# Side-chain replacements in a minibinder against a RimM N-terminal domain protein

The target was a RimM N-terminal domain-containing protein from Bacteroidota, possibly one domain of a longer chain. The binder was a 69-residue miniprotein.

Target sequence: MPELTVCGVVVKSHGLKGQVIIHFYQLIQQPRFLTIALADGNSVPYRITLFKPHQKEWLVAFEGLNTVTDVGILIKRNVLIDPQFLKPTNAVSRIGYQCFDKTYGFFGIVSKEIKNQNAQWFEIEPGNRIIPQIQDWIKSIDASAKTIHFELPEGILNL

Starting binder: QRLTAGHKEYLRETLRFHRLTNNFTEEQKRALAEQLARIDPSARDRIFDAVFNGEDLDALERAIEEAPQ

Predicted complex (target, then binder):
């Protein structure tokens, strides 16, 4: 069995249909299951059926847990995850990189990077352009030249 | 309003990022809302409210998916 690590805590129930609020201590990639360390000493995997942001935390529901009573045993318990789903801290900044598109050519300079759980994006000046960091759209990143070469969907730079 | 597949993908991913993080400036929210309002001009006020308040975004995601190409 893979060795699991603590990644968060179940804060409280939410609503009447077995949803819970989870606070995660760091960014994760959404797995199919989250494991909860129960009071009896067992760690039980639950399949995720709902996983979305809720204020500064996360709203989560699990297969088979459909009522407030069903999730009561989860409250205030540690959430465990296979470490492969933890996102590493990214120390490399792309701010200041020149951005080129295969068809459009040069279109600006990265002014900001913003990260979330499974997506990152660039803000590019001029124009306050927002470009998601989609692997298929990024052709290369050259740290020496401080350039990013994209193949963006046709026409999005003319919006 | 017609969208290319690439425009749909851009709008879908940008709206998803807004939904997941709520980390856009007011200027960026306005730009997103303007682009979405081109899909359904009759719903402009509702679209702006949804984008700025961060509520009812599921309906906007569905509208992007259903928009004609």
């Amino acid at each position: 069995m893979p060795e699991l690590t603590v990644c968060g805590v179940v804060v409280k129930s939410h609503g009447l249909k077995g949803q819970v609020i989870i606070h995660f201590y760091q960014l994760i990639q959404q797995p199919r299951f989250l494991t909860i360390a129960l009071a009896d000493g067992n760690s039980v995997p639950y399949r995720i059926t709902l996983f979305k942001p809720h204020q500064k935390e996360w709203l989560v529901a699990f297969e088979g847990l459909n009522t407030v009573t069903d999730v009561g045993i989860l409250i205030k318990r540690n959430v465990l995850i296979d470490p492969q789903f933890l996102k590493p801290t990214n120390a490399v900044s792309r701010i200041g990189y020149q951005c080129f598109d295969k068809t459009y050519g040069f279109f600006g300079i990265v002014s900001k990077e913003i990260k979330n759980q499974n997506a990152q994006w660039f803000e590019i000046e001029p124009g306050n352009r927002i470009i998601p960091q989609i692997q298929d759209w990024i052709k290369s990143i050259d740290a020496s030249a401080k350039t990013i070469h994209f193949e963006l969907p046709e026409g999005i730079l003319n919006l | 309003q017609r969208l290319t597949a690439g425009h749909k993908e851009y709008l879908r991913e940008t709206l998803r990022f807004h939904r997941l993080t709520n980390n856009f400036t007011e200027e960026q929210k306005r730009a997103l809302a303007e682009q979405l309002a081109r899909i359904d001009p009759s719903a402009r006020d509702r679209i702006f409210d949804a984008v700025f308040n961060g509520e009812d975004l599921d309906a906007l995601e569905r509208a992007i998916e259903e928009a004609p190409q």

The site lay mostly in the target's C-terminal portion, on strands spanning Lys112 to Pro132 and nearby loops and helices. All structures and binding effects here were computed, judged from how a structure prediction model rated each interface, and none was measured.

Each design was made from the best binder so far, called the template, and compared with it. Replacements always refer to the binder.

## Design 1: E9F

Glu9 in helix 1 had no assignable partners, because the starting binder could not be placed reliably on the target. The E9F variant was predicted to lose affinity. Its placement was also uncertain, leaving no contacts to explain the result, and Glu9 stayed.

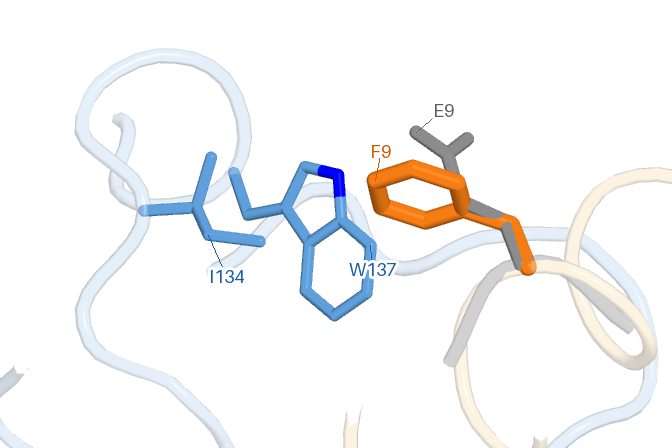
E9F near target Ile134 and Trp137, with the old binder laid onto the new pose (old side chain gray, new orange, target residues blue). In every panel, a dashed line is a polar contact in that particular model; the description keeps to bonds found in a majority of the models.

## Design 2: H7Q/T25S/Q28A

These replacements fell in helix 1, the following loop and helix 2, all still without defined contacts. Compared with the template, this binder showed a predicted gain in affinity and took its place.

Gln7 hydrogen-bonded to the backbone of target Gly155 and lay against Ile156 and Leu159. Ser25 hydrogen-bonded to target Glu123, and Ala28 nestled against Glu123 and Ile130. Smaller side chains at 25 and 28 may have allowed a closer approach, but no replacement could be credited individually.

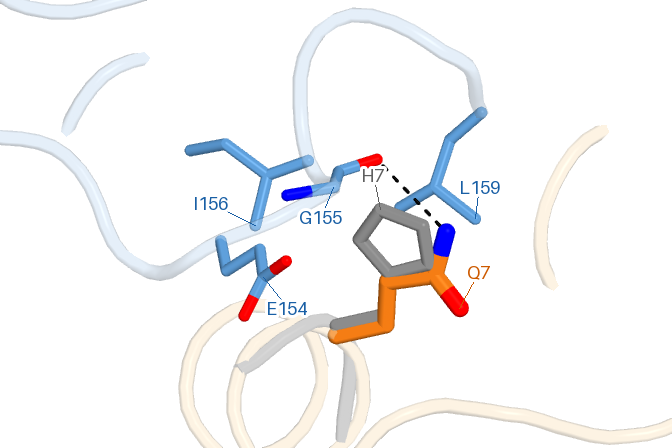
H7Q with target Glu154, Gly155, Ile156 and Leu159, the old binder laid onto the new pose.

## Design 3: F17L

Phe17 in helix 1 touched target Ala119, Gln120, Trp121 and Pro132. In the F17L variant, predicted recognition of the target was far better, and it became the template.

Leu17 kept all those partners except Gln120. Binder Tyr10, Glu13 and Leu20 gained contacts with target Ile130, Pro132 and Asn118, respectively. Leucine probably filled this hydrophobic spot while letting the helix settle better than the bulkier ring had.

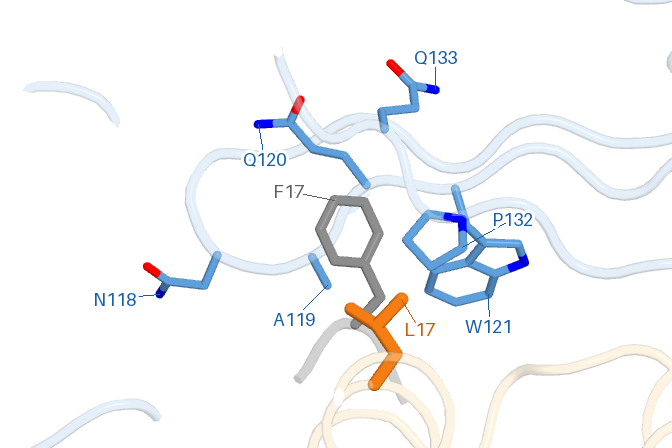
F17L beside target Ala119, Gln120, Trp121 and Pro132.

## Design 4: N22I

Asn22, in the loop after helix 1, had no persistent target contact. The N22I variant lost much of its predicted affinity and was discarded.

Ile22 found no steady partner either, and binder Leu20 left target Asn118. The direct contacts explained little. Asparagine tolerates turn geometries that β-branched isoleucine resists, so the loop's shape may have suffered.

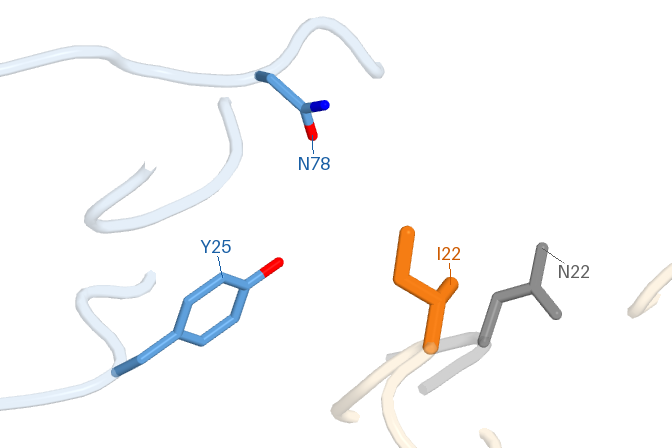
N22I with target Tyr25 and Asn78.

## Design 5: Q7R

Gln7 bonded to the target's Gly155 backbone and touched Ile156 and Leu159. Relative to the template, the Q7R binder showed a loss of modelled affinity, so Gln7 remained.

Arg7 preserved the hydrogen bond but lost Ile156, while binder Thr4 lost its bond to the backbone of target Glu154. The longer side chain may have seated this end of the helix less snugly.

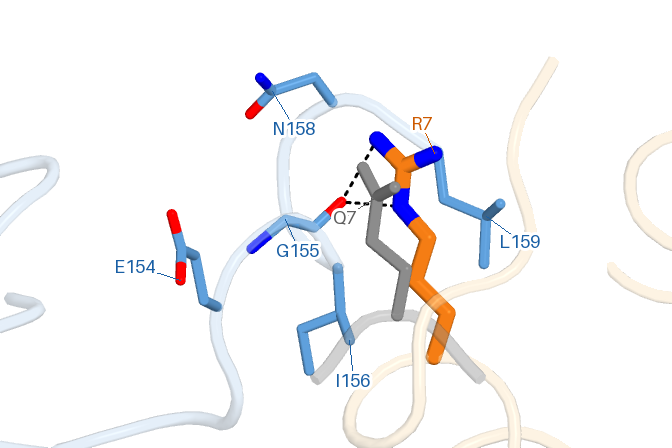
Q7R beside target Glu154, Gly155, Ile156 and Leu159.

## Design 6: F24H/S25F/A28L

Loop residue Phe24 rested on target Trp121 and Ile130, Ser25 bonded to Glu123, and Ala28 touched Glu123 and Ile130. Predicted recognition was far poorer in this variant, which was dropped.

The binder no longer had a dependable placement. A more polar ring, a missing hydroxyl and added bulk could each have contributed.

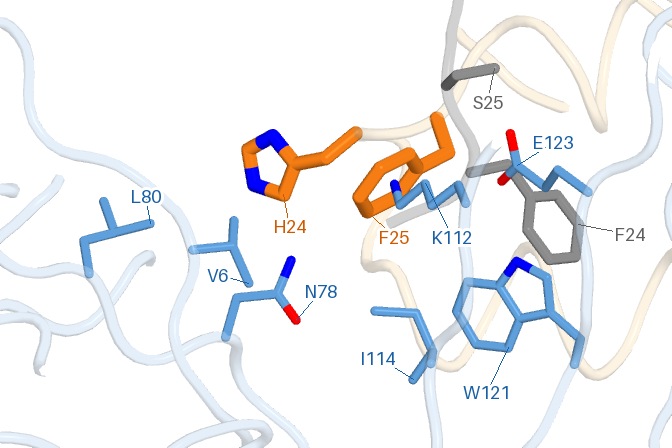
F24H and S25F near target Lys112, Trp121 and Glu123, the variant laid onto the earlier design's pose.

## Design 7: L17A

Leu17 sat among target Ala119, Trp121 and Pro132. The L17A variant suffered a large drop in predicted affinity, and leucine was kept.

Ala17 reached only Trp121. Binder Asn23 also lost target Trp121, and Ala31 lost Asn128. Together with F17L, this suggested a size optimum, with alanine too small and phenylalanine too bulky.

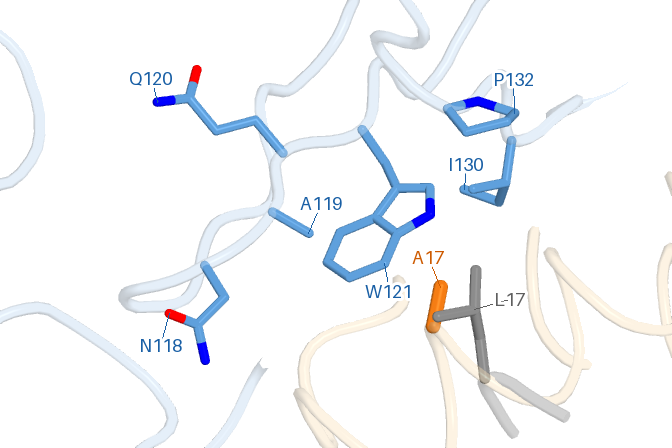
L17A with target Ala119, Trp121 and Pro132.

## Design 8: Y10W/A28Y/A31T

Tyr10 in helix 1 hydrogen-bonded to the backbone of target Ile130 and touched Ile130, Pro132, Trp137, Ile156 and Leu159. In helix 2, Ala28 met target Glu123 and Ile130, and Ala31 met Asn128. Against the template, this binder showed a steep loss of computed affinity and was set aside.

No reliable pose remained. Every replacement added bulk and tryptophan lacked the tyrosine hydroxyl, so crowding and a lost bond were both plausible.

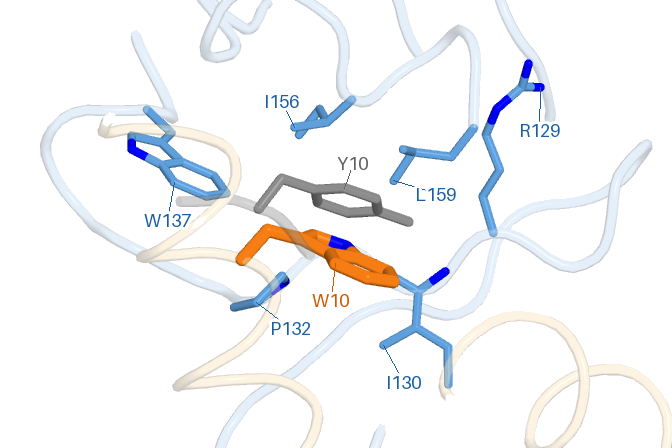
Y10W among target Ile130, Pro132, Trp137, Ile156 and Leu159.

## Design 9: Q7H/T14S

Gln7 held its bond to target Gly155, and Thr14 in helix 1 leaned on Ile130. Modelled recognition was much poorer, leaving the template unchanged.

His7 retained target Ile156 and Leu159 without the bond, and Ser14 only grazed Ile130 and Pro132. Binder Tyr10 lost its packing with Ile130 and Leu159, and Leu11 lost Leu159. Either replacement might have loosened the helix.

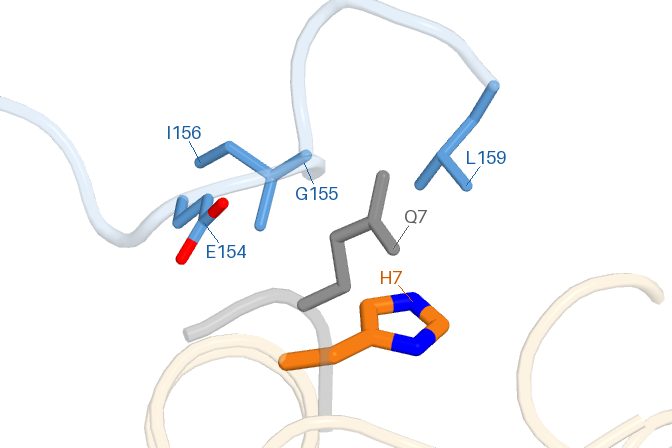
Q7H beside target Gly155, Ile156 and Leu159.

## Design 10: T21I/N22T/F24Y

Thr21, at the end of helix 1, touched target Trp121. Asn22 had no steady partner, and Phe24 touched Trp121 and Ile130. This variant was predicted to lose a great deal of affinity and was not kept.

Ile21 added target Trp58, Thr22 remained unengaged, and Tyr24 kept the same partners, so contacts did not account for the loss. As with N22I, β-branching may have strained the turn.

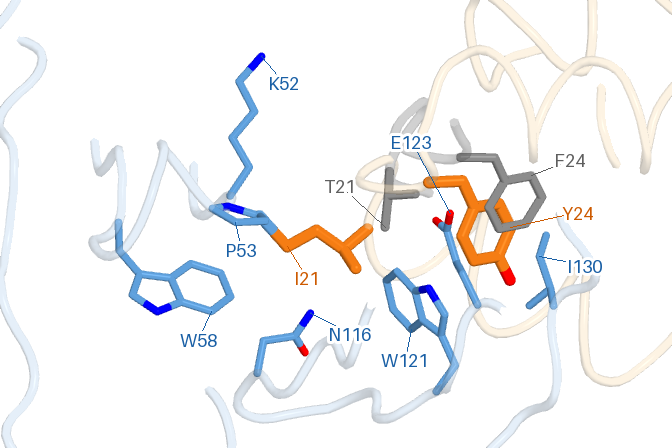
T21I and F24Y near target Trp58, Trp121 and Ile130.

## Design 11: L17A/S25T

Leu17 contacted target Ala119, Trp121 and Pro132, while Ser25 bonded to Glu123 through backbone and side chain. The binder carrying both replacements showed far less predicted affinity than the template, which stayed.

Thr25 maintained the bonds, but Ala17 merely brushed Ala119 and Trp121. Since L17A alone had been costly, it was probably sufficient here.

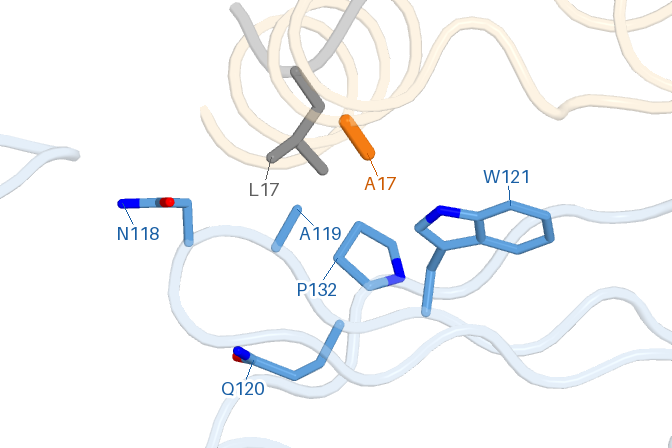
L17A near target Asn118, Ala119, Trp121 and Pro132.

## Design 12: F24M/L32F/R38F

Phe24 lay on target Trp121 and Ile130. In helix 2, Leu32 skimmed Ile130 and Arg38 bonded to the backbone of target Leu159. Computed recognition fell sharply, and the variant was dropped.

Met24 kept only Ile130, and neither new phenylalanine engaged the target steadily. A new bond from binder Arg16 to the target's Asn118 backbone apparently could not compensate.

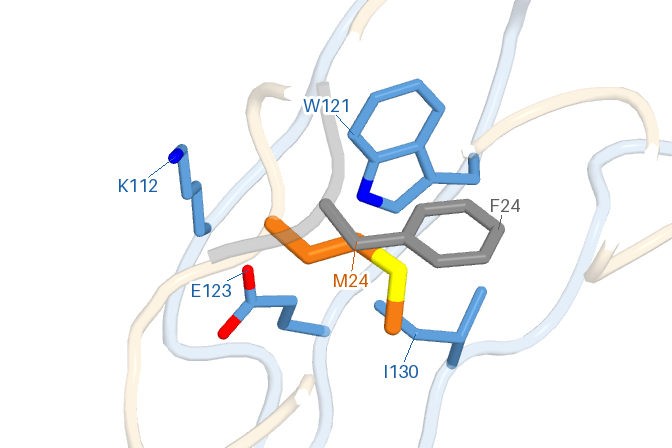
F24M with target Lys112, Trp121, Glu123 and Ile130.

## Design 13: S25T/A28Q

Ser25 and Ala28 both met target Glu123, with Ala28 also touching Ile130. The variant lost predicted affinity and was not carried forward.

Thr25 switched to target Asn128, and Gln28 bonded to Glu123 and Asn128. However, binder Tyr10 and Thr14 lost packing with target Ile130, and Asn23 lost its backbone bond to Lys112. The larger residues may have gained local bonds at the expense of overall fit.

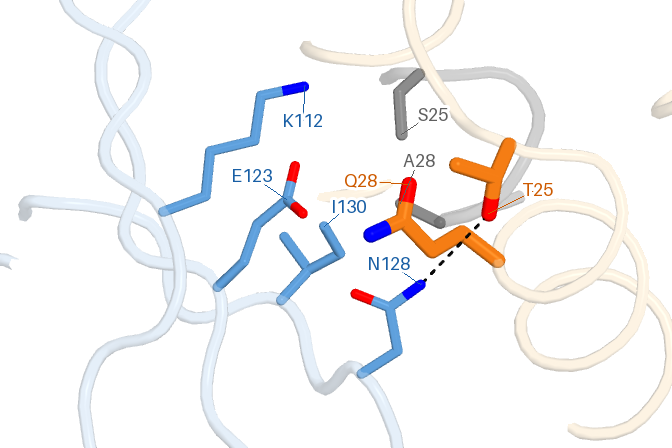
A28Q and S25T with target Glu123, Asn128 and Ile130.

## Design 14: F24L

Phe24 spanned target Trp121 and Ile130. Compared with the template, the F24L binder showed a large predicted loss of affinity, so Phe24 stayed.

Leu24 touched the same residues, although binder Ala31 lost target Asn128. A flat ring probably covered this surface more fully than leucine could.

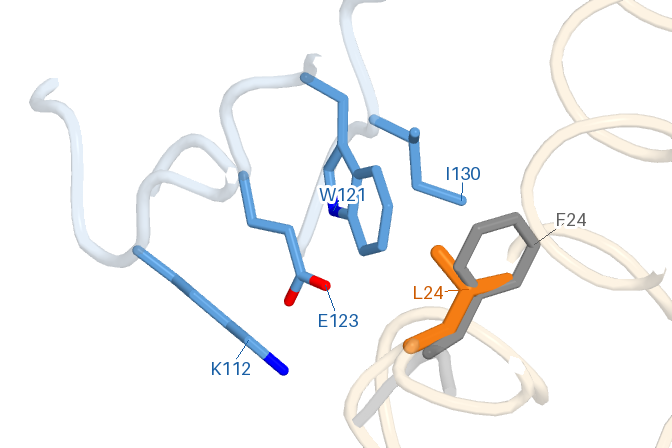
F24L beside target Trp121 and Ile130.

## Design 15: L17A/F24M/A28E

Leu17 and Phe24 shared target Trp121, and Ala28 lay against Glu123 and Ile130. Predicted recognition was far weaker, and the template was retained.

The binder shifted, and its Glu13, Leu20 and Thr21 lost contacts. Ala17 lost target Ala119, and Met24 traded Ile130 for Ile114. Glu28 formed a salt bridge with target Lys112 but sat near the like-charged Glu123. Repulsion may have compounded the cost of L17A.

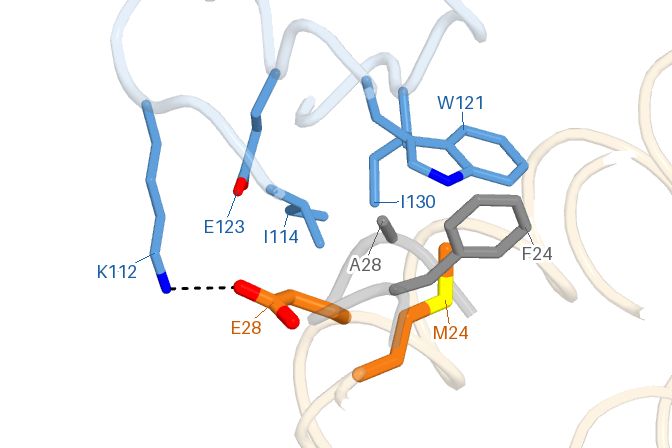
A28E and F24M near target Lys112, Ile114, Trp121 and Glu123, the old binder laid onto the new pose.

## Design 16: L11Y/E55R

Leu11 in helix 1 touched target Leu159, while loop residue Glu55 had no lasting target contact. The variant gained predicted affinity and became the template.

Tyr11 stayed on Leu159, Arg55 remained unengaged, and binder Leu32 now packed against target Ile130. The broader ring may have improved the fit, though an indirect effect of the charge reversal could not be excluded.

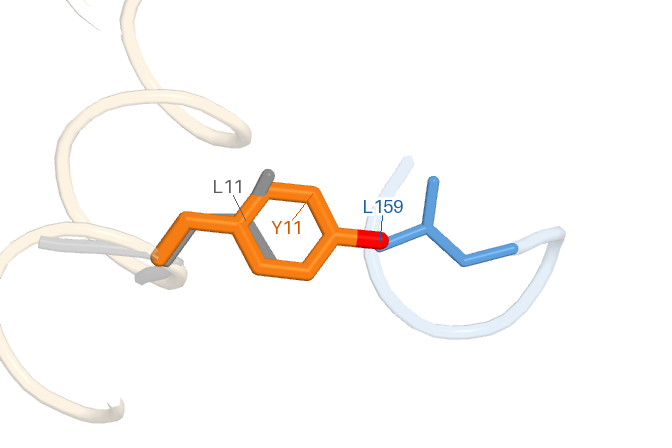
L11Y with target Leu159, the old binder laid onto the new pose.

## Design 17: T14V/N22T/S25T

Thr14 touched target Ile130, Asn22 had no steady partner, and Ser25 bonded to Glu123. This binder showed lower modelled affinity than the template and was dropped.

Val14 added target Pro132, Thr25 kept its bonds and added Lys112, and binder Glu13 reached Trp137. These gains did not explain the loss. Thr22, still without a partner, was again a suspect.

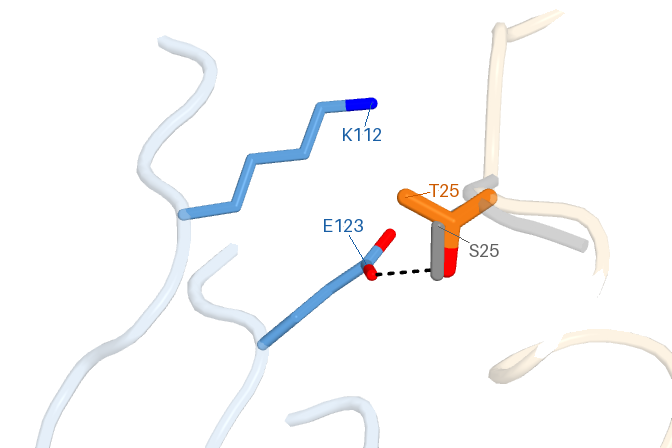
S25T beside target Lys112 and Glu123.

## Design 18: E9D/E27S

Glu9 rested on target Trp137, and Glu27 in helix 2 on Asn128. Predicted recognition was essentially intact, and with no clear gain the template stood.

The shorter Asp9 scarcely reached Trp137, whereas Ser27 added a hydrogen bond to Asn128. The effects may have been small or may have cancelled.

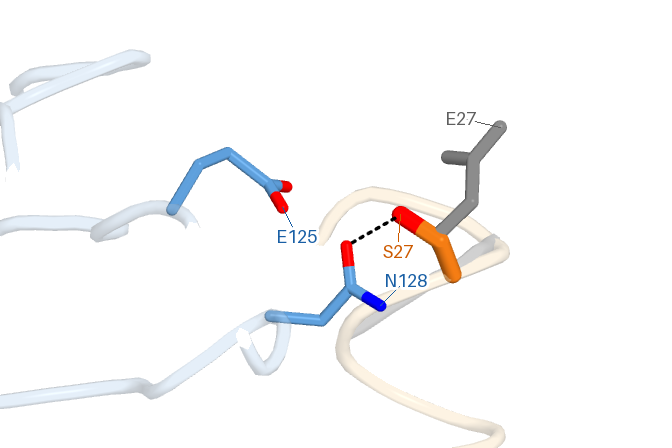
E27S near target Glu125 and Asn128, the old binder laid onto the new pose.

## The final binder and what the predictions favor

Design 16 was the best overall, carrying H7Q/L11Y/F17L/T25S/Q28A/E55R. Its interface was modelled with confidence, and its predicted binding was far better than that of the starting binder.

Final sequence: QRLTAGQKEYYRETLRLHRLTNNFSEEAKRALAEQLARIDPSARDRIFDAVFNGRDLDALERAIEEAPQ

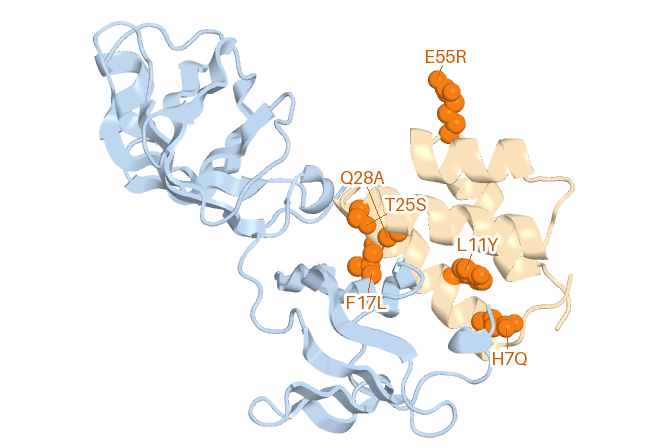
The final complex, with the target pale blue, the binder pale orange and side chains differing from the start as orange spheres.

The predictions favored closely sized hydrophobic side chains over target Trp121, Ile130 and Pro132. Single replacements gave the firmest evidence: leucine at binder position 17, phenylalanine at 24, glutamine at 7 for the target's Gly155 backbone, and asparagine at 22, probably for the turn.

With less certainty, they favored binder Tyr10 bonding to the target's Ile130 backbone, Tyr11 on Leu159, Thr14 on Ile130, and small Ser25 and Ala28 beside Glu123. Binder positions 9 and 27 tolerated shorter polar residues when changed together.

The choices to avoid were alanine or phenylalanine at 17, leucine at 24, arginine at 7, β-branching at 22, and probably bulk or negative charge at 28. Extra local contacts were a poor guide, since several designs gained them while losing predicted affinity.